The target was an ArsR family transcriptional regulator from Euryarchaeota.

Target sequence: MVEQQPDDLDLDAVFKALGHPIRREIIEQLADGPKSVSELADPHDVSLAAVSKHLRVLEDAGLLDIEEDGRVRRCHLDAAPLSDAFGWLTRYRVLWEDRFDALADHLENEDR

Starting minibinder sequence: QSEEELIAEMVRALVVYVSYLLKNGLASKKELRKYFEQAMKVAKKIGNKEAQELTEKMMKKYLN

Folding the sequences together gives this model.
């Protein structure tokens, strides 16, 4: 029987979006409430263009809703994809913990 | 993508969401401490320093 697998399209995007520390900090910033693009950029030593690329990655993963209010772009966190990823991880943790345990056993036995 | 990098992505996702739940009062520290501990254990086993540092940072911020 093939192991049950998650719906990879959304989960892959969420996992990839969380791979960069700036994007994780942006999520933490937005957990307090909506913020403008400039407010999100202020604590980071990168250009607005670089921050905009990070925001697009988050938006593509469904983690970010950007609302235009005149010339200001206001970013809202959408935690639903995080909840989906967490639900997947906890529902199937036996499967990925088994993979982890198998990897650890493999490394010990095959000198990797 | 290597198996170890996939596991690191899972650790980061787990830590981020658990931190979000604590920040918003949606679960108790007692309920969620085990996930931080599991994330740290896994991050150390795969030798991923970034995942370890993220997990440690969030445990310090939200469990203390």
């Amino acid at each position: 029987m093939v192991e049950q697998q998650p719906d990879d399209l959304d989960l892959d995007a969420v996992f990839k979006a969380l791979g960069h520390p700036i994007r994780r900090e942006i999520i933490e910033q937005l957990a307090d409430g909506p913020k403008s693009v400039s407010e999100l950029a202020d604590p980071h030593d990168v250009s607005l263009a670089a921050v905009s690329k990070h925001l697009r990655v988050l938006e593509d993963a469904g983690l970010l809703d950007i609302e235009e209010d005149g010339r200001v772009r206001r970013c809202h966190l959408d935690a639903a994809p995080l909840s989906d990823a967490f639900g997947w991880l906890t529902r199937y943790r036996v499967l990925w913990e088994d993979r982890f345990d198998a990897l650890a056993d493999h490394l010990e036995n095959e000198d990797r | 993508q290597s198996e170890e990098e996939l596991i690191a992505e899972m650790v980061r996702a787990l830590v981020v969401y658990v931190s979000y739940l604590l920040k918003n009062g949606l679960a108790s520290k007692k309920e969620l401490r085990k996930y931080f501990e599991q994330a740290m254990k896994v991050a150390k086993k795969i030798g991923n320093k970034e995942a370890q540092e993220l997990t440690e940072k969030m445990m310090k911020k939200y469990l203390n």

Every binding outcome below was computed from predicted structures, and nothing was measured.

The first trial put leucine in place of both Glu3 and Lys23, in the binder's first helix. Relative to the starting design, predicted affinity was lowered. Glu3 had only grazed the target, whereas Lys23 had rested on target Ala31 and formed a salt bridge with Asp32. Losing that charge pair was the likelier cause, although the mutations were not tested separately. The starting design remained the incumbent, the best design so far and the basis for the next trial.

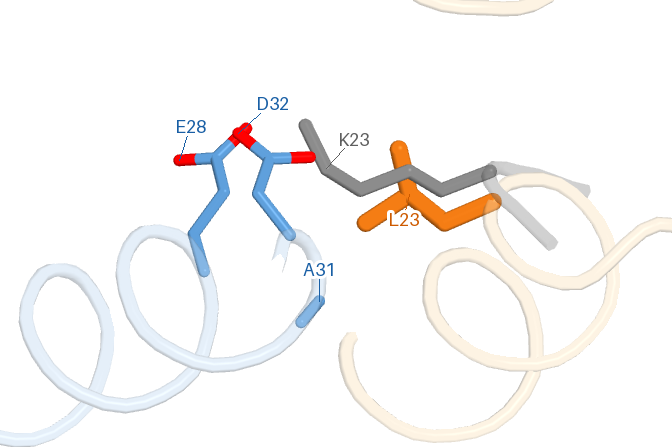
Leucine in place of Lys23, overlaid on the earlier pose near target Glu28, Ala31 and Asp32, with the old side chain gray, the new one orange and target residues blue. Each close-up shows one of several predicted models, with close polar atoms joined by dashes; the discussion ignores those that don't recur across predictions.

Glutamate in place of both Val16 and Lys61 seemed to diminish predicted affinity. Val16, in the first helix, had packed against target Arg24 and Leu82, and Lys61, in the third, had paired with target Glu28. The variant could not be placed reliably, but either burying a carboxylate beside a leucine or setting one acid against another could have been costly.

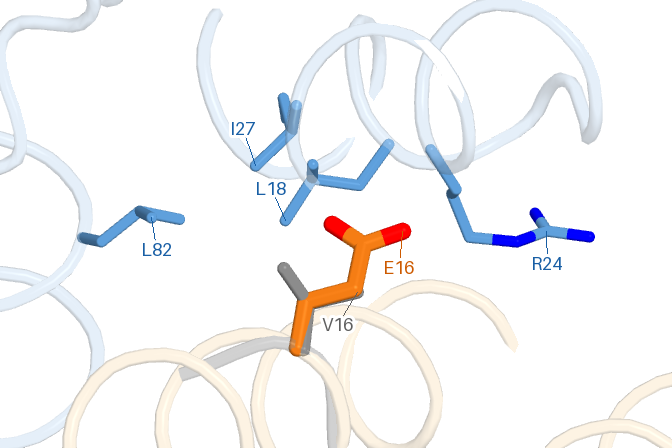
Glutamate in place of Val16, overlaid on the earlier pose near target Leu18, Arg24, Ile27 and Leu82.

By the model's reckoning, the variant with lysine in place of Ala13 and arginine in place of Lys23 was a weaker binder than the incumbent. Arginine preserved the positive charge that had faced target Asp32, so suspicion fell mainly on the other mutation. Ala13 had sat against target Phe15, where a long, charged side chain probably found little room.

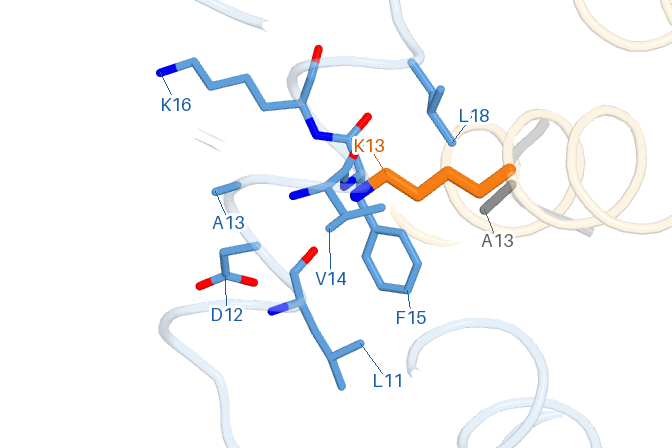
Lysine in place of Ala13, overlaid on the earlier pose near target Phe15, Lys16 and Leu18.

Introduced into the first helix, arginine in place of Tyr20 compromised predicted affinity. The tyrosine had lain against target Ala31, Leu77 and Ala79. These nonpolar residues presumably suited an aromatic ring better than a charged group, which gives up favorable contact with water when buried.

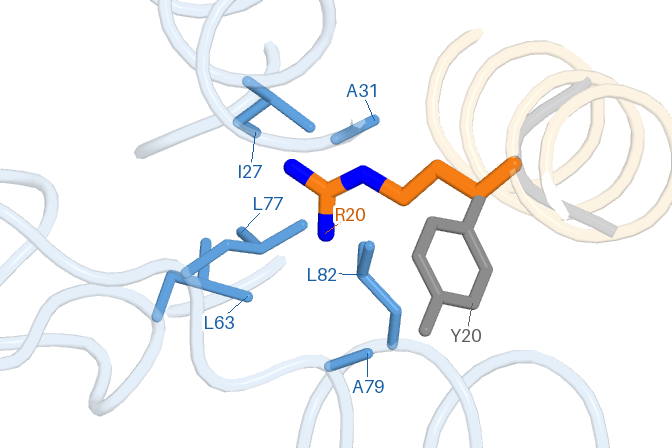
Arginine in place of Tyr20, overlaid on the earlier pose near target Ala31, Leu77 and Ala79.

Threonine in place of Tyr35 was expected to weaken the complex. From the binder's second helix, the tyrosine had reached target Phe86 and Thr90. Threonine was probably too short to span that distance, and its branching near the backbone is also less favorable in a helix.

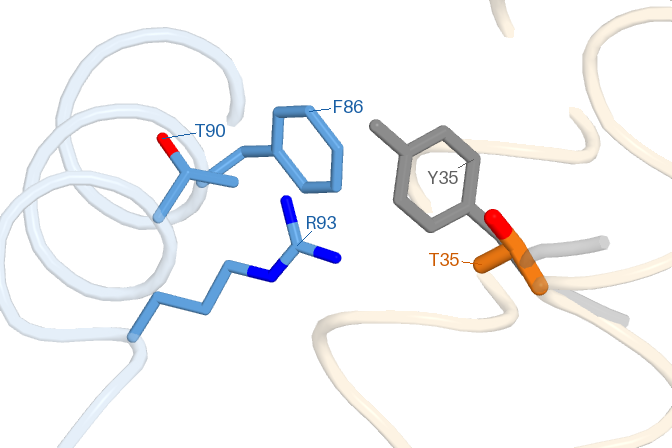
Threonine in place of Tyr35, with target Phe86, Thr90 and Arg93.

The model suggested that histidine in place of Leu14, together with alanine in place of Val18, left affinity lower than before. Both original residues, one turn apart on the first helix, had touched target Phe86. A more polar side chain at one position and a smaller one at the other plausibly left that ring poorly covered, though the cost of each could not be separated.

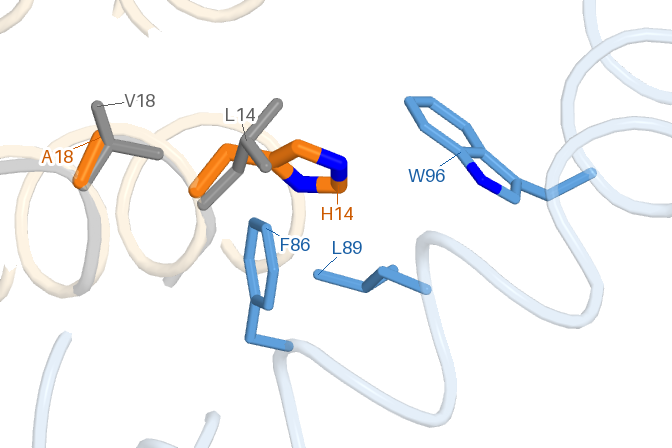
Histidine in place of Leu14 and alanine in place of Val18, overlaid on the earlier pose near target Phe86, Leu89 and Trp96.

The next trial put tyrosine in place of Glu3. Relative to the incumbent, predicted affinity was raised. Where the glutamate had merely brushed target Arg99 and Leu103, the tyrosine packed against Phe100 and hydrogen-bonded to its backbone. At the far end of the helix, binder Lys23 gained packing against target Asp32, and binder Asn24 a hydrogen bond to the backbone of target Ala31, so the benefit may not have been purely local. This variant became the incumbent.

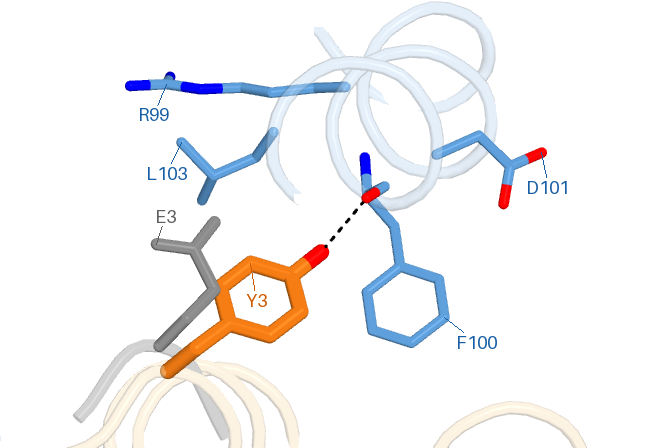
Tyrosine in place of Glu3, with target Arg99, Phe100, Asp101 and Leu103.

Valine in place of Arg12 appeared to reduce modelled affinity. This first-helix arginine had lain close to target Arg24, so removing it might have relieved a repulsion. Yet the two side chains had also packed together, and a short valine probably could not preserve that contact.

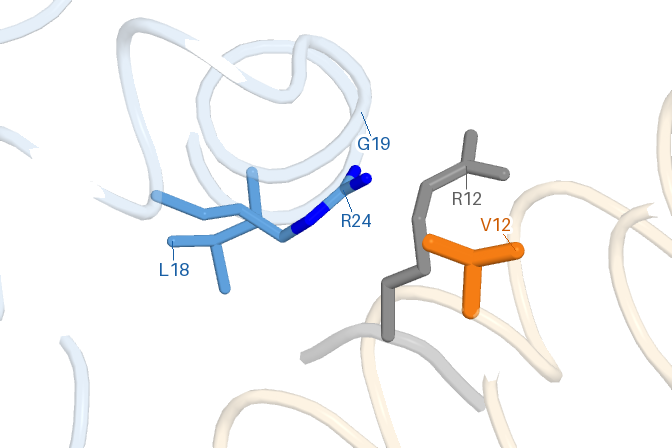
Valine in place of Arg12, with target Leu18, Gly19 and Arg24.

As the model judged it, the variant with asparagine in place of Lys61 was a far weaker binder than the incumbent. The lysine had formed a salt bridge with target Glu28, which a shorter, neutral amide could not reproduce. This single mutation pointed to a need for positive charge here, in keeping with the earlier trial that included glutamate at this position.

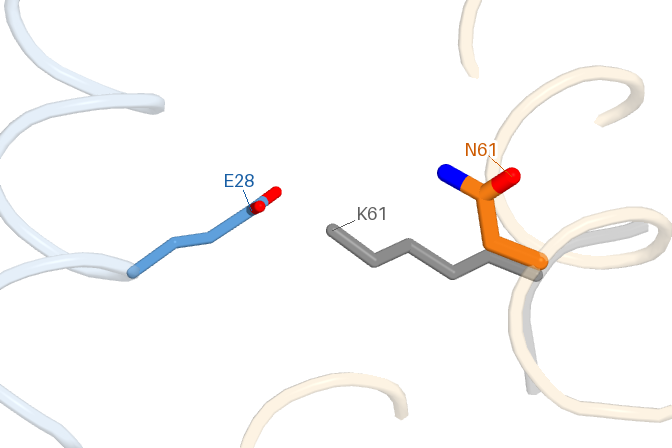
Asparagine in place of Lys61, with target Glu28.

Introduced into the binder, leucine in place of Val18 severely compromised predicted affinity. The valine had contacted target Phe86, and leucine is also hydrophobic, so the difficulty was presumably one of shape or crowding. No dependable arrangement of the complex emerged to explain so large a loss.

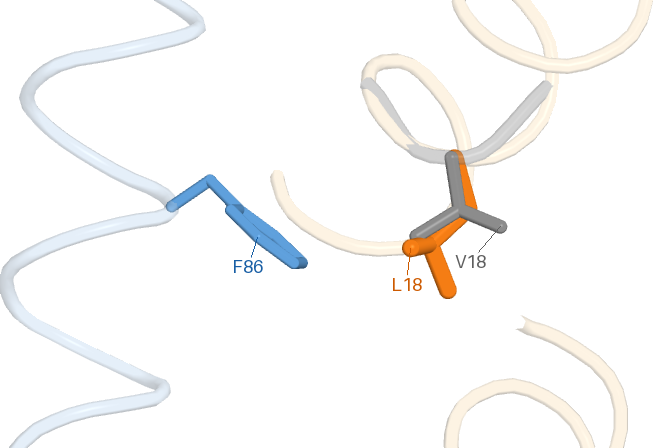
Leucine in place of Val18, overlaid on the earlier pose near target Phe86.

Proline in place of Tyr17 was expected to weaken the complex greatly. The tyrosine had spread across target Leu82, Ser83 and Phe86. Proline offers much less surface and lacks the amide hydrogen that a helical backbone needs, so it may have both removed these contacts and distorted the first helix.

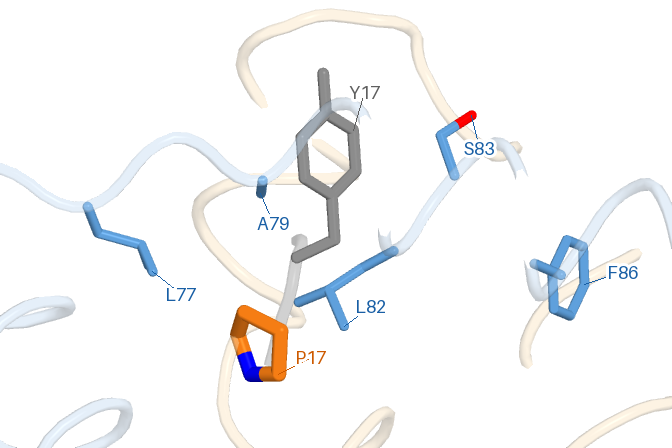
Proline in place of Tyr17, with target Leu82, Ser83 and Phe86.

The model suggested that tyrosine in place of Leu54 left affinity far higher than before. Both side chains packed against target Arg24 from the third helix, but an aromatic face can attract an arginine's positive charge in a way that leucine cannot. Binder Lys61 and Tyr62 also gained packing against target Glu28, hinting that the helix sat more snugly. The variant, carrying Tyr3 and Tyr54, became the incumbent.

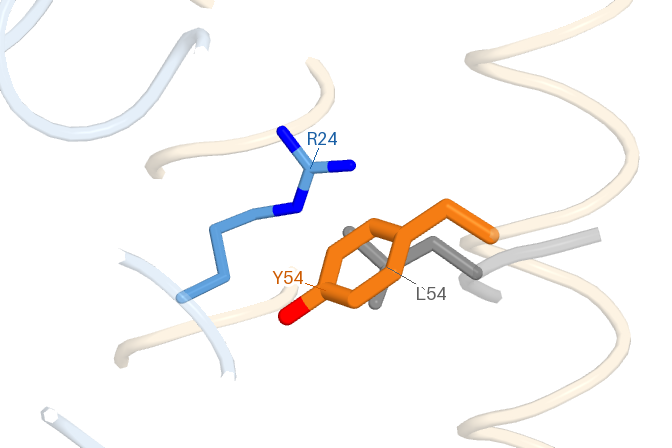
Tyrosine in place of Leu54, with target Arg24.

Another trial combined lysine in place of Glu9 with arginine in place of Tyr17. Relative to the incumbent, predicted affinity was sharply lowered. Glu9, in the first helix, had leaned on target Phe15 and Lys16 while lying near the like-charged Asp12, so reversing its charge may have exchanged one repulsion for another. The arginine brought a charge to the largely nonpolar patch around target Leu82 and Phe86. That mismatch was a plausible cause, but the trial did not isolate it.

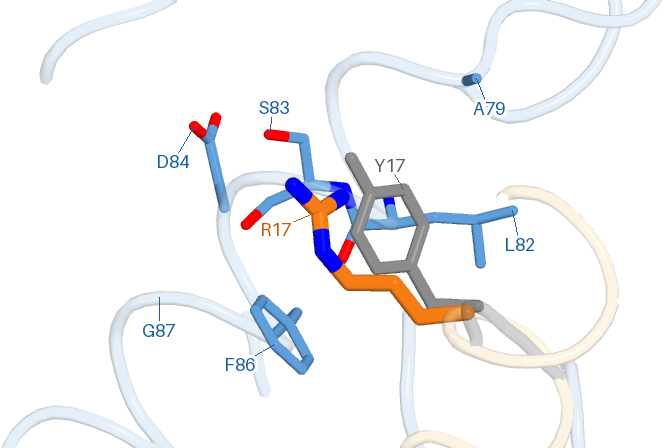
Arginine in place of Tyr17, overlaid on the earlier pose near target Leu82, Ser83 and Phe86.

Isoleucine in place of Gln38 seemed to leave predicted affinity essentially intact. The glutamine, in the second helix, had touched target Trp96 and Glu97, whereas the isoleucine touched Arg93. One set of contacts apparently compensated for the other, and the incumbent was retained.

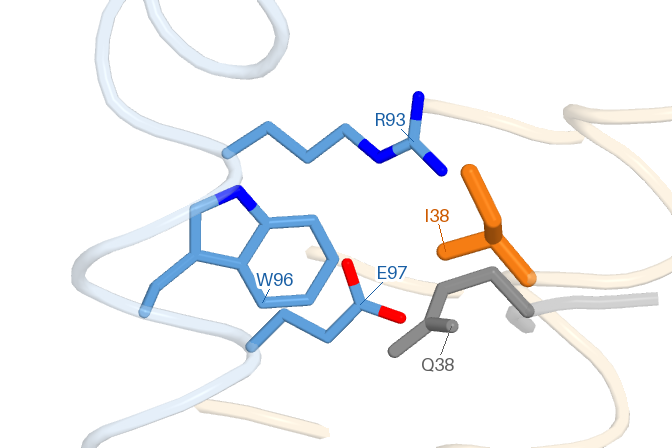
Isoleucine in place of Gln38, with target Arg93, Trp96 and Glu97.

By the model's reckoning, the variant with glutamate in place of Tyr3 and lysine in place of Asn24 was a stronger binder than the incumbent. Tyr3 had by then shifted to target Glu108, and the restored glutamate made no lasting contact. Binder Lys24 kept the hydrogen bond to the backbone of target Ala31 and added packing against that residue, perhaps through its longer hydrocarbon stem.

Neighboring Lys23 exchanged a hydrogen bond to the backbone of target Glu28 for packing there, and regained its salt bridge with Asp32. Binder Met10 picked up target Leu95, while binder Leu6 lost target Leu107. Neither mutation could be credited alone, and both were carried into the new incumbent.

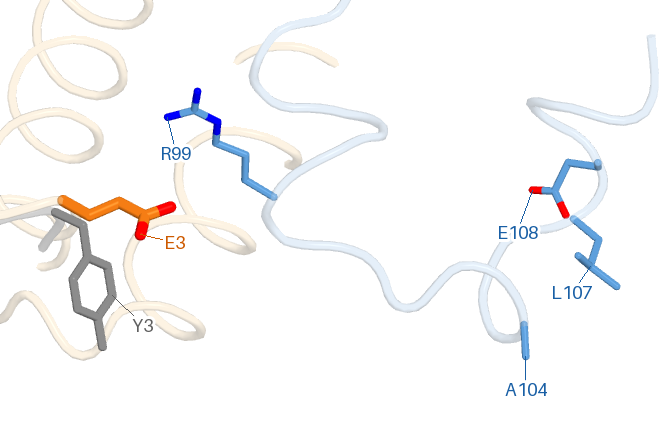
Glutamate in place of Tyr3, with target Arg99, Ala104, Leu107 and Glu108.

Introduced together, aspartates in place of Glu3 and Glu9 roughly conserved predicted affinity. Neither acid at position 3 held a steady contact. The shorter Asp9 kept target Phe15 but no longer reached Lys16, and binder Lys45 lost touch with target Phe100. Those losses apparently mattered little, and the incumbent stood.

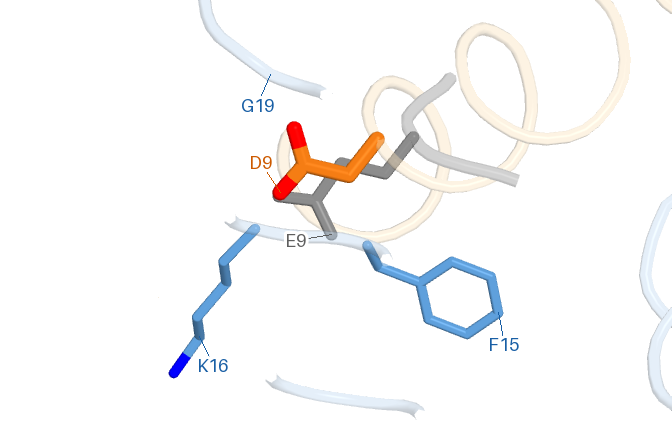
Aspartate in place of Glu9, with target Phe15, Lys16 and Gly19.

Phenylalanine in place of Lys24 was expected to weaken the complex severely. The ring still lay against target Ala31, but the backbone hydrogen bond made by both asparagine and lysine was gone. Binder Met10, Lys23 and Tyr35 also lost contact with target Leu95, Glu28 and Trp96, respectively, although binder Glu3 gained a salt bridge with target Arg99. The missing hydrogen bond may have helped to seat the whole binder. The mutation was not kept.

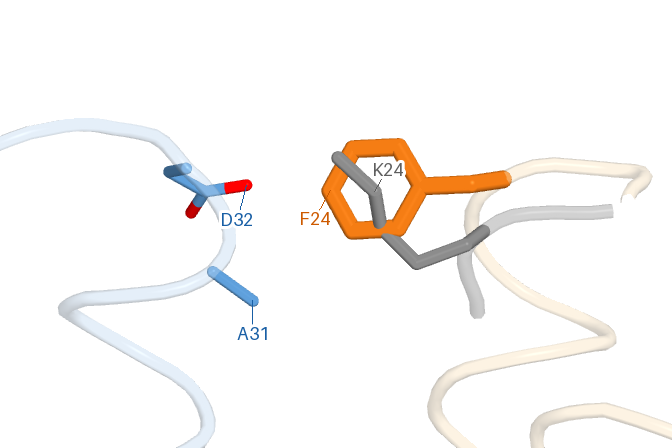
Phenylalanine in place of Lys24, with target Ala31 and Asp32.

The best design overall carried lysine in place of Asn24 and tyrosine in place of Leu54, and was predicted to bind far more strongly than the starting design.

Final sequence: QSEEELIAEMVRALVVYVSYLLKKGLASKKELRKYFEQAMKVAKKIGNKEAQEYTEKMMKKYLN

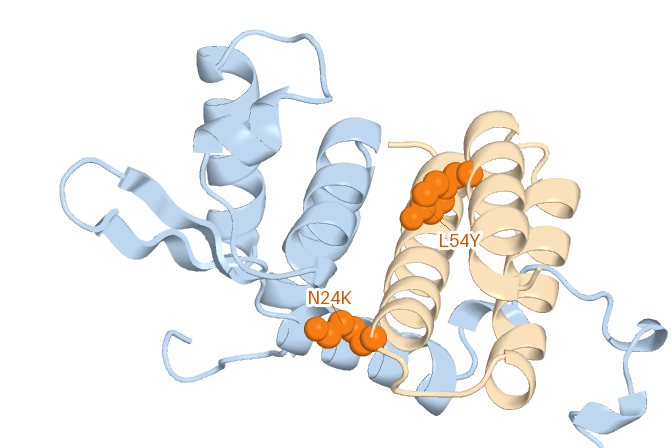
The whole final complex, with the target pale blue, the binder pale orange and the changed side chains, Lys24 and Tyr54, as orange spheres.

Taken together, the predictions favored a binder whose first helix presented a closely fitted, largely nonpolar face. Small Ala13 met target Phe15, Val16 met target Leu82, and Leu14 and Val18 met target Phe86, while Met10, never varied, lay among the hydrophobic residues around target Trp88. Tyrosines at binder positions 17, 20 and 35 covered the target surface from Ala31 and Leu77 to Thr90.

Around this core, the predictions favored lysines at binder positions 23 and 61, opposite target Asp32 and Glu28, and a hydrogen-bond donor at position 24 for the backbone of target Ala31. Target Arg24 was best served by an aromatic ring at binder position 54, with Arg12 retained despite its like charge. Binder Glu50 and Lys57 supplied further, untested salt bridges to target Arg24 and Glu25, whereas positions 3 and 38 tolerated change and position 9 accepted either acid. The predictions argued against new charges in the nonpolar face, proline within the first helix, resizing Val18, shrinking the interface tyrosines, and giving up the salt bridges or the hydrogen bond around target Glu28, Ala31 and Asp32.